Engineer: The target is an Hpt domain protein from Alphaproteobacteria: MSSLQPNGDDPIDLAHLDNFTSGDKTLQSDVLKLFLDHVPAYLDQLDDTTSDQRKEQLHRLKGTARSVGAWPLAKLAEKAEQADFDEQLPLIRAMREEFARLKAFLP

The starting binder is a nanobody: EVQLVESGGGLVQAGGSLRLSCAASGSTVSDLPVGWYRQAPGKQRVVVASILTEEMIVYSNSVKGRFTISRDNAKNTVYLQMNSLKPEDTAVYYCWLVDEDREFYWGQGTQVTVSS

Here is the predicted structure of the unmutated complex.
């Protein structure tokens, strides 16, 4: 069974989430469900948007990832937000891969 | 320095309503996770409502349908509209914020007392 203690490479900091929810497991599950339900839509919107709209959506995704403790995804979103338009595609692909890794990490 | 000041608490009869306010200084409320905790006598603080993003707002099961969290970015203020109050809602209510450095802040709280 993999460790639930945080480390620098884990896709989500479960200790952060537990502290945020004050140990309320139902609330923790609700927060994770909302996160998992909304991130795919944010990622899909990145493909069909202007440069300004893409930066706004990346900023929102960064905030969303930070709120639940998904630090690697948040870092990728931050890099993509700051990148030139042509450099964003590899970062957005990395974000999709990171989200998949995060889903696989959760039970 | 981040400061959060809660207000709007008081004594209200069961079934009544209150609106709590949380004025923030030293940090914006517009792009950061914000919310409300409450602490009943002798118990730990528990989450009441949170705005994680504009599209991700969560409530504890005990308050769903009765409480509404919102924020006014121009006033740098977070609100909690509390309707259909019950005696079990009696607690000190704290506003909280998580800044970009992942630090939690909360204020001194405002007392809500719901009489039967």
């Amino acid at each position: 069974m993999s460790s639930l203690q945080p480390n620098g490479d884990d896709p989500i900091d479960l200790a952060h989430l537990d502290n945020f929810t004050s140990g309320d497991k139902t609330l923790q599950s609700d927060v994770l469900k909302l996160f998992l339900d909304h991130v795919p839509a944010y990622l899909d919107q990145l493909d069909d948007t202007t440069s300004d709209q893409r930066k706004e959506q990346l900023h929102r995704l960064k905030g969303t990832a930070r709120s639940v403790g998904a630090w690697p995804l948040a870092k990728l979103a931050e890099k993509a937000e700051q990148a030139d338009f042509d450099e964003q595609l590899p970062l957005i692909r990395a974000m999709r891969e990171e989200f998949a890794r995060l889903k696989a990490f959760l039970p | 320095e981040v400061q959060l000041v809660e207000s709007g608490g008081g004594l209200v009869q069961a079934g009544g309503s209150l609106r709590l306010s949380c004025a923030a200084s030293g940090s914006t409320v517009s792009d950061l996770p914000v919310g409300w905790y409450r602490q009943a006598p002798g118990k730990q603080r528990v989450v009441v409502a949170s705005i994680l993003t504009e599209e991700m707002i969560v409530y504890s099961n005990s308050v769903k349908g009765r409480f509404t969290i919102s924020r006014d970015n121009a006033k740098n203020t977070v609100y909690l509209q509390m309707n259909s109050l019950k005696p079990e809602d009696t607690a000190v209510y704290y506003c909280w914020l998580v800044d970009e450095d992942r630090e939690f802040y909360w204020g001194q709280g405002t007392q809500v007392t719901v009489s039967s």

How does it sit on the target?

Analyst: It lies across a mostly helical surface. All structures and binding outcomes here come from computation, not measurement. Numbering is sequential along each chain, with no antibody scheme.

Binder Ser50, Leu52, Trp96 and Phe104 gather around target Phe20. In CDR2, binder Met56 and Val58 cover a patch that includes target Leu27, Val31, Leu34 and Phe35, while binder Arg102 in CDR3 rests on target Trp71. Each design is compared with the template, the best design so far.

Engineer: Binder Asp31 in CDR1 only grazes target His59. What does Asp31Glu do?

Analyst: Predicted binding is unchanged, so Asp31 stays. The longer glutamate lies against target His59 and hydrogen-bonds to it, and binder Glu55 gains a salt bridge to target Arg60. These polar contacts may only repay the cost of shedding water.

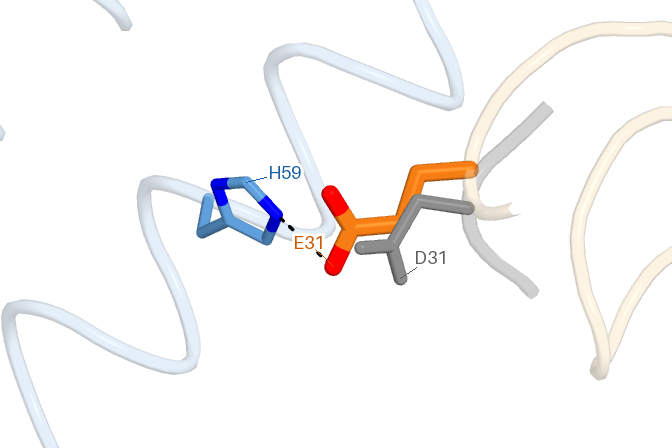
Asp31Glu beside target His59, with the old side chain gray, the new one orange and the target blue. Throughout, dashed lines are the polar contacts of just the one model drawn; the description keeps to bonds found in a majority of the models.

Engineer: What about Glu55Leu/Ile57Arg? Binder Glu55 hydrogen-bonds to target Tyr42 and, through its backbone, His38, while binder Ile57 brushes target Leu34.

Analyst: The pair comes out level in the prediction and is not kept. Binder Leu55 hardly reaches target Tyr42, and binder Arg57 stays marginal at target Leu34. The lost hydrogen bonds appear dispensable.

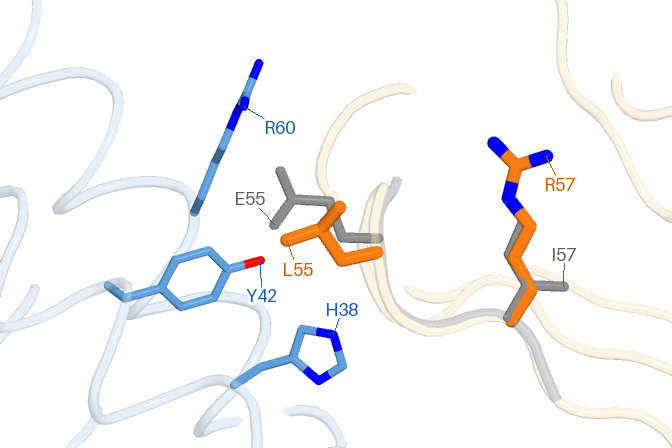
Glu55Leu/Ile57Arg with target His38, Tyr42 and Arg60.

Engineer: Binder Ser50 in CDR2 sits against target Phe20. How does Ser50Leu fare?

Analyst: Predicted binding is greatly improved, and this becomes the template. Leucine still meets target Phe20, now joined by binder Pro33. A larger nonpolar side chain probably suits the aromatic ring better than a hydroxyl does. The gain comes although binder Glu55 loses some contacts and binder Lys64 loses its salt bridge to target Asp30.

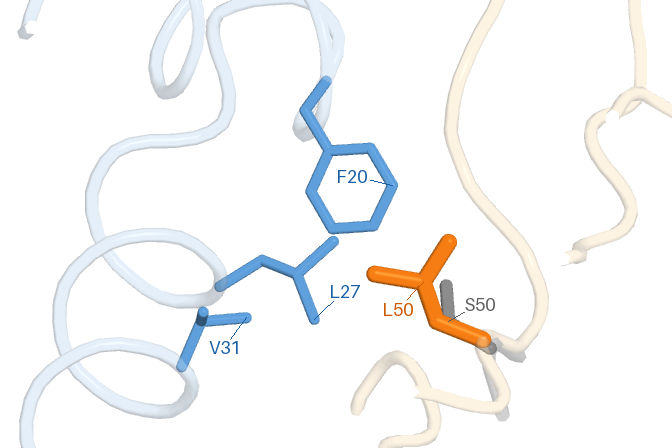
Ser50Leu with target Phe20, Leu27 and Val31.

Engineer: Binder Phe104 in CDR3 now touches target Asn19 and Phe20. And Phe104Met?

Analyst: It is predicted to be tolerated, with no gain, so Phe104 stays. Methionine holds only target Phe20, which binder Pro33 no longer contacts. A flexible nonpolar chain can apparently stand in for the ring here.

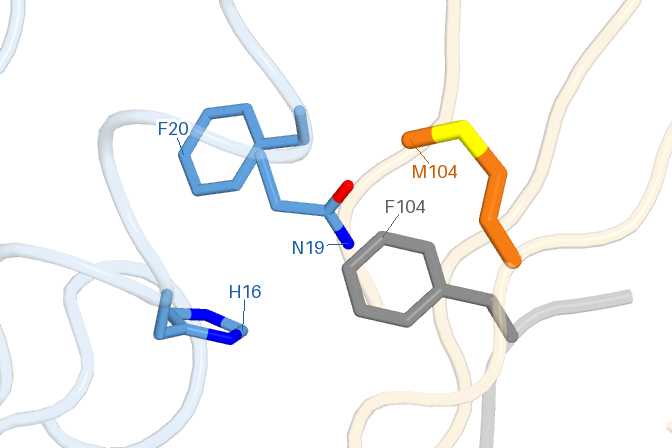
Phe104Met with target His16, Asn19 and Phe20.

Engineer: Binder Val58 covers target Leu27 and Val31, and binder Trp96 in CDR3 meets target Phe20. What comes of Val58Ile/Trp96Val?

Analyst: Predicted binding is about the same, and the template stands. Binder Ile58 adds target Leu34, while binder Val96 has no lasting contact. A gain may offset a loss, but this design cannot separate them.

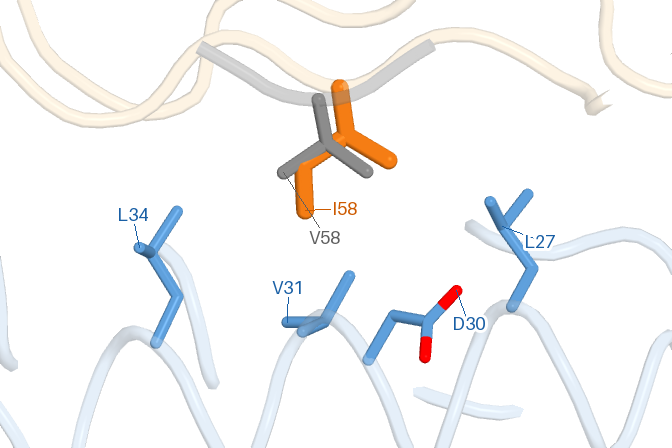
Val58Ile with target Leu27, Asp30, Val31 and Leu34.

Engineer: And Tyr59Met/Phe104Tyr? Binder Tyr59 in CDR2 skims target Leu27, and binder Phe104 lies on target Asn19 and Phe20.

Analyst: The pair is computed to be neutral and is set aside. Binder Met59 only skims target Leu27 and Asp30, as binder Tyr104 does target His16 and Phe20. A new hydrogen bond from binder Thr53 to target Tyr42 might compensate for the looser packing.

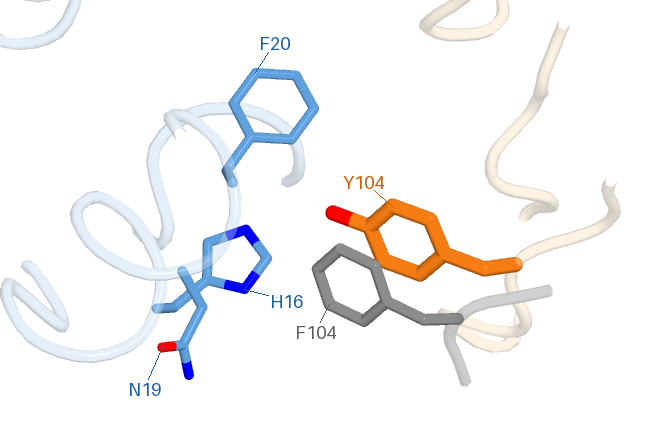
Phe104Tyr with target His16, Asn19 and Phe20.

Engineer: In this template, binder Asp31 leans on target His59 and hydrogen-bonds to it. What does Asp31Leu do?

Analyst: It leaves predicted binding unchanged and is not adopted. Leucine keeps the packing without the hydrogen bond, which suggests that bond is worth little.

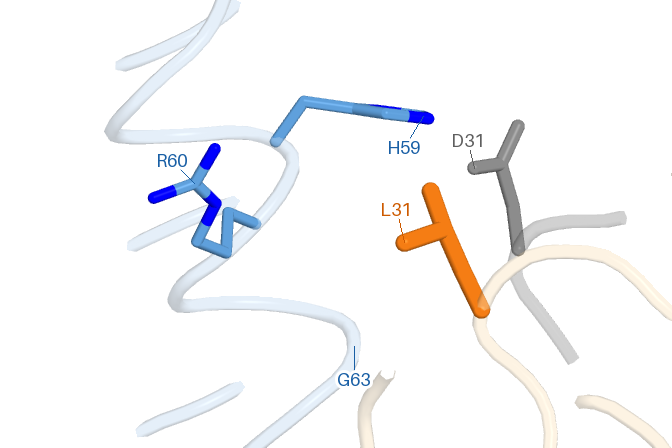
Asp31Leu with target His59, Arg60 and Gly63.

Engineer: Binder Arg102 rests on target Trp71. How about Arg102Met?

Analyst: The prediction puts it level, so Arg102 remains. Methionine also rests on target Trp71, and binder Lys64 regains its salt bridge to target Asp30. Contact with the tryptophan seems not to require a positive charge.

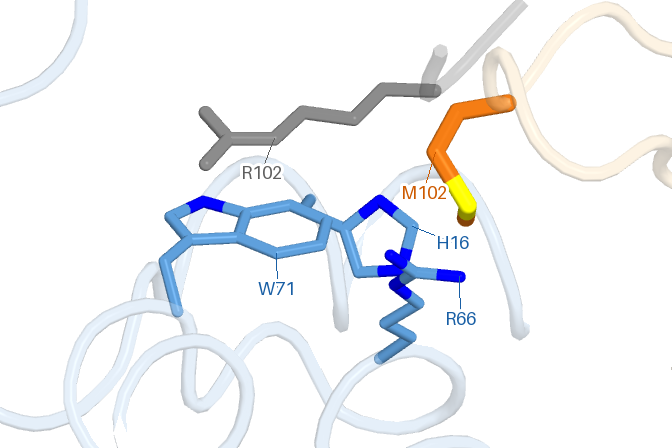
Arg102Met with target His16, Arg66 and Trp71.

Engineer: What of Asp31Leu/Met56Tyr? Binder Asp31 bonds to target His59, and binder Met56 nestles among target Leu34, Phe35, His38 and Thr64.

Analyst: This design is predicted to destabilize the complex and is dropped. Binder Leu31 still touches target His59, and binder Leu50 gains target Leu27, but binder Tyr56 loses target Phe35 and Thr64. Since Asp31Leu alone is neutral, tyrosine is the likely cause, perhaps because its rigid ring cannot bend into the space methionine fills.

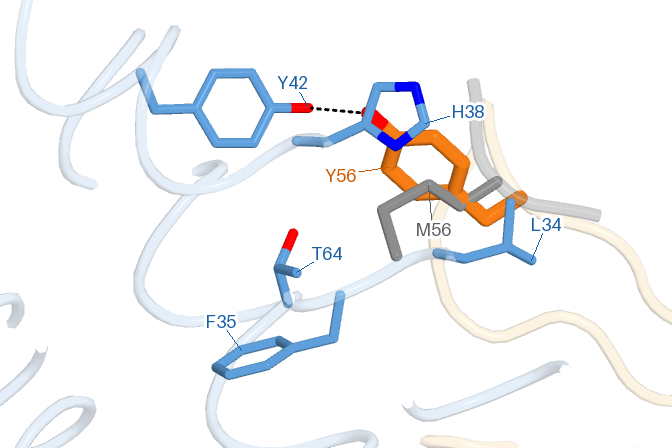
Met56Tyr with target Leu34, Phe35, His38, Tyr42 and Thr64.

Engineer: Arg102Gly removes the binder side chain lying on target Trp71. What happens?

Analyst: The removal is predicted to be tolerated, without displacing the template. Glycine scarcely reaches target Trp71. Binder Thr53 gains target Arg60, the backbone of binder Glu100 bonds to target Arg66, and binder Leu52 leaves target Ser67. The tryptophan contact looks peripheral.

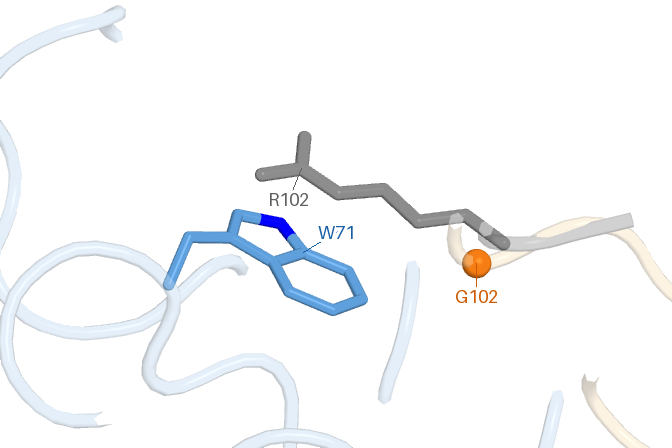
Arg102Gly with target Trp71.

Engineer: Binder Leu50 presses on target Phe20. What does Leu50Asn give?

Analyst: Predicted binding is reduced, so leucine stays. Asparagine is similar in size and still touches target Phe20, which points to its polar amide as the likely mismatch.

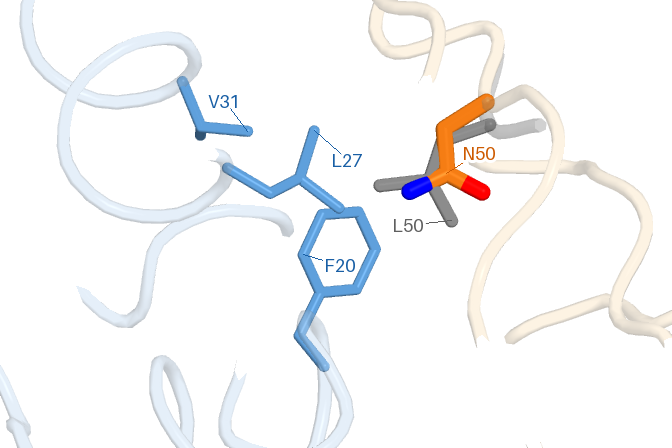
Leu50Asn with target Phe20, Leu27 and Val31.

Engineer: And Asp31His, replacing the binder aspartate that bonds to target His59?

Analyst: It is computed to be neutral, and Asp31 is retained. Histidine touches target His59 without the hydrogen bond. With glutamate and leucine also level, this position seems indifferent to chemistry.

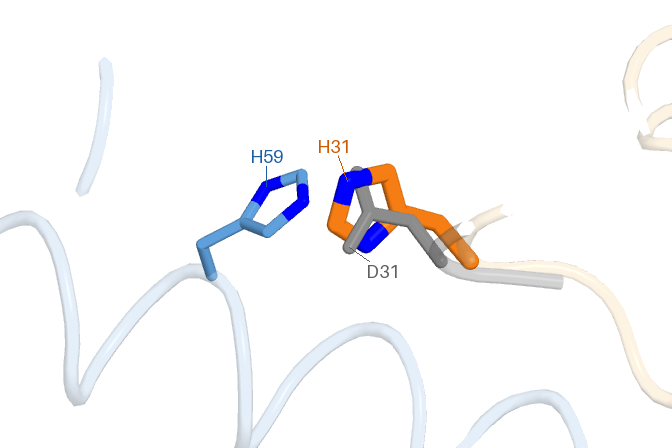
Asp31His with target His59.

Engineer: Binder Thr53 in CDR2 contacts target Thr64. How does Thr53Gln compare?

Analyst: It comes out ahead in the prediction and joins the template. Glutamine settles on target Gly63 instead. Glycine leaves the helix surface open, and a longer side chain may cover it more closely.

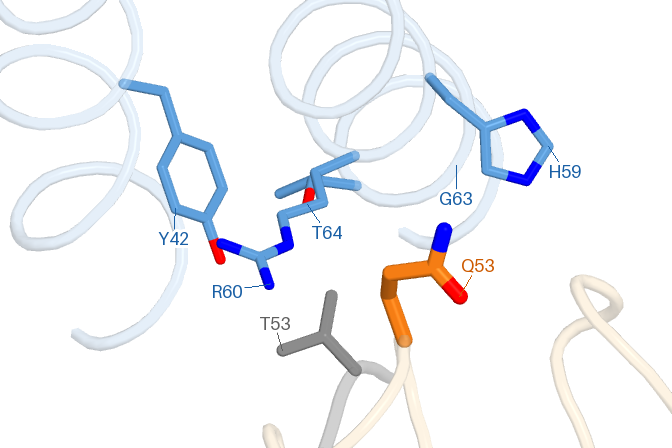
Thr53Gln with target Tyr42, His59, Arg60, Gly63 and Thr64.

Engineer: Binder Gln53 now covers target Gly63, and binder Met56 touches target Leu34, His38 and Thr64. What about Gln53Thr/Met56Leu?

Analyst: The pair is computed to be unfavorable, and neither is kept. Binder Thr53 meets target Arg60 and Thr64, while binder Leu56 meets target His38 and Tyr42, giving up target Leu34 and Thr64. Undoing the glutamine could explain the decline by itself, so leucine's share is uncertain.

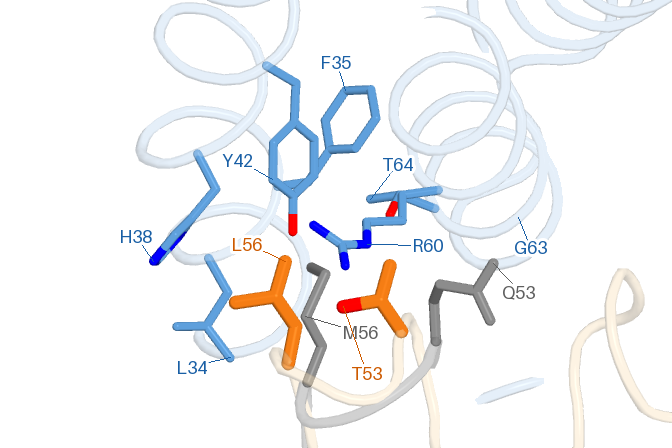
Gln53Thr/Met56Leu with target Leu34, His38, Tyr42, Arg60, Gly63 and Thr64.

Engineer: Leu50Ser restores serine where the binder's leucine meets target Phe20. What is the effect with binder Gln53 present?

Analyst: That design falls behind in the prediction, and leucine remains. Serine still touches target Phe20, as asparagine does, so what appears to count is how much nonpolar surface meets the ring.

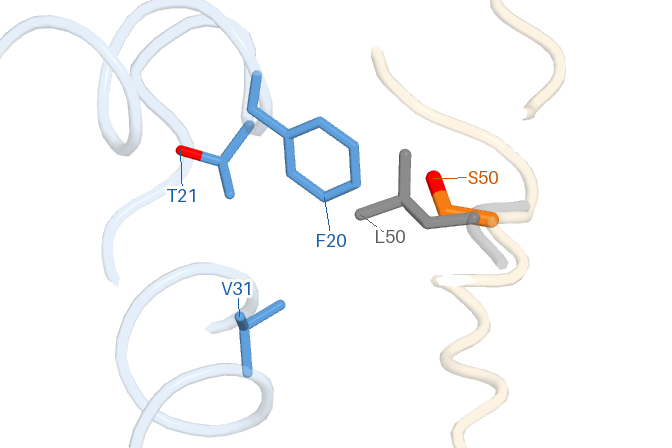
Leu50Ser with target Phe20, Thr21 and Val31.

Engineer: Binder Leu52 touches target Phe20, Val31 and Ser67, and binder Trp96 also touches target Phe20. How does Leu52Met/Trp96Tyr do?

Analyst: Together they are predicted to stabilize the complex, and both enter the template. Binder Met52 trades target Phe20 for Leu34 and Phe35. Binder Tyr96 lies against target Phe20 and hydrogen-bonds to its backbone, and binder Leu50 gains target Val31. Broader nonpolar packing and the new bond may both help, but neither mutation can be credited alone.

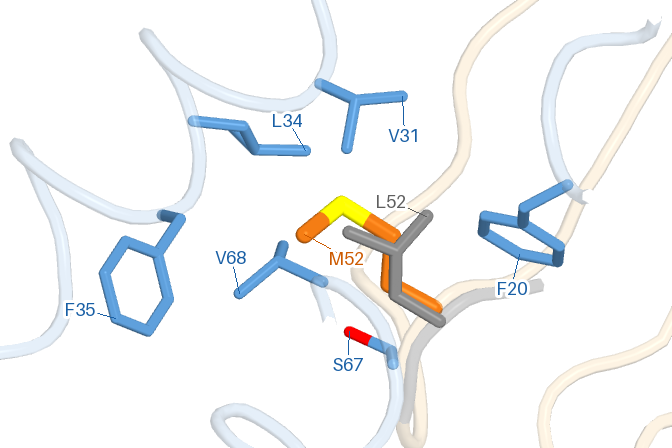
Leu52Met with target Phe20, Val31, Leu34, Phe35, Ser67 and Val68.

Engineer: Binder Pro33 in CDR1 sits against target Phe20 and Ser67. And Pro33Leu?

Analyst: It is predicted to be damaging, so proline stays. Leucine keeps both contacts and binder Lys64 pairs with target Asp30, but binder Met52 loses target Leu34 and Phe35, and binder Tyr96 loses its packing against target Phe20. The bulkier residue may push its neighbours out of place.

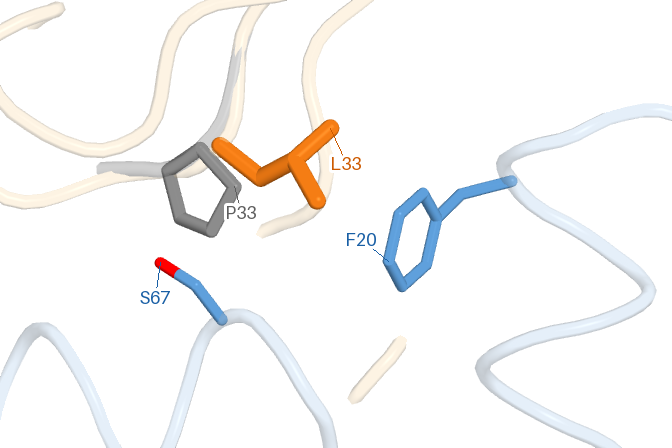
Pro33Leu with target Phe20 and Ser67.

Engineer: What about Val34His/Phe104Ile? Binder Val34 in CDR1 grazes target Phe20, and binder Phe104 now spans target His16, Asn19 and Phe20.

Analyst: Predicted binding is reduced, and the template holds. Neither new residue keeps a stable target contact. Binder Tyr37 and Gln53 gain hydrogen bonds to the target backbone, but binder Arg45 loses its bond to target Ser22, and packing against target Val31 and Phe35 thins. Either mutation could be responsible.

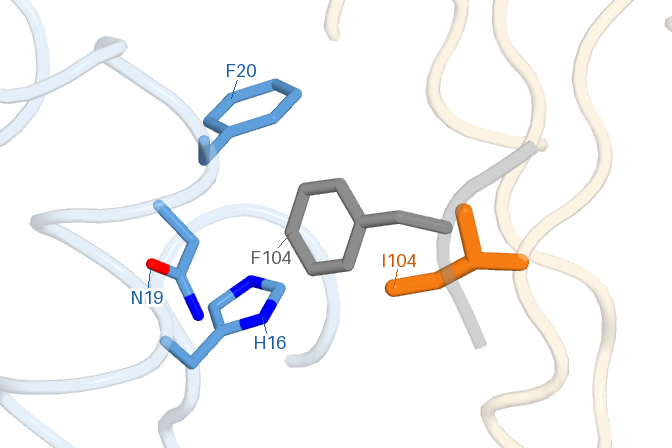
Phe104Ile with target His16, Asn19 and Phe20.

Engineer: And Phe104Leu alone, replacing that same ring on target His16, Asn19 and Phe20?

Analyst: It comes out behind in the prediction and is not kept. Leucine retains only target Asn19, perhaps lacking the reach of phenylalanine, methionine or tyrosine. The latter two are tolerated on an earlier template, though, so the surroundings may matter too.

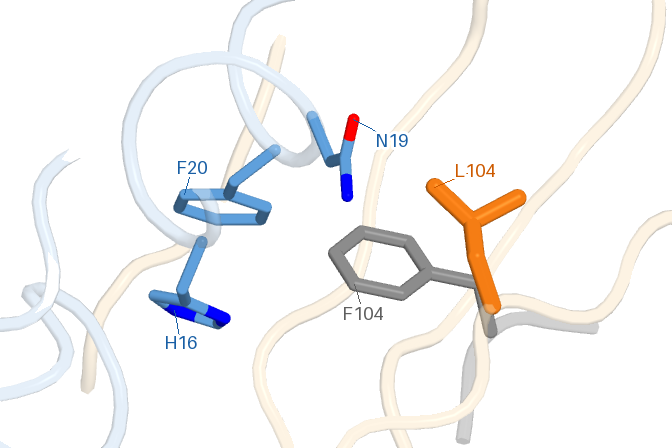
Phe104Leu with target His16, Asn19 and Phe20.

Engineer: Which design is best overall?

Analyst: Ser50Leu/Leu52Met/Thr53Gln/Trp96Tyr, whose predicted binding is greatly improved over the start and whose interface is modelled with confidence. Its sequence is: EVQLVESGGGLVQAGGSLRLSCAASGSTVSDLPVGWYRQAPGKQRVVVALIMQEEMIVYSNSVKGRFTISRDNAKNTVYLQMNSLKPEDTAVYYCYLVDEDREFYWGQGTQVTVSS

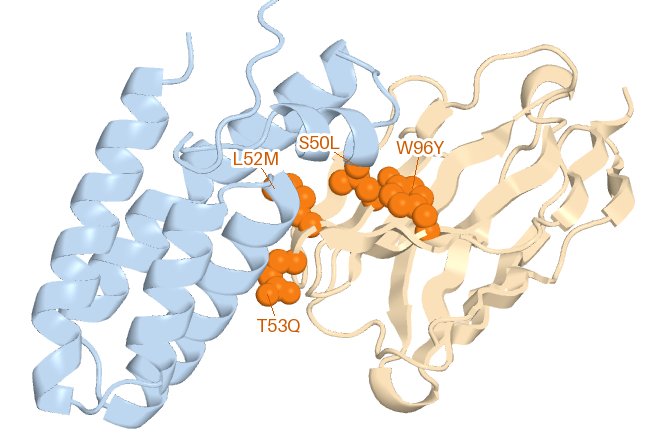
The whole final complex, with the target pale blue, the binder pale orange and the side chains that differ from the start as orange spheres.

Engineer: So what does this target want from a binder?

Analyst: The predictions favor close nonpolar cover of target Phe20 and the neighbouring Val31, Leu34 and Phe35. On the binder, that means leucine at 50 above all, with compact proline at 33 and phenylalanine's reach at 104. They also favor methionine at 52 paired with a hydrogen-bonding tyrosine at 96, flexible methionine at 56, and glutamine at 53 over target Gly63.

Binder positions 31 and 102 accept varied side chains, and extra salt bridges bring no evident predicted benefit. The choices to avoid, by these predictions, are polar serine or asparagine at binder position 50, leucine at 33 or 104, and probably tyrosine at 56.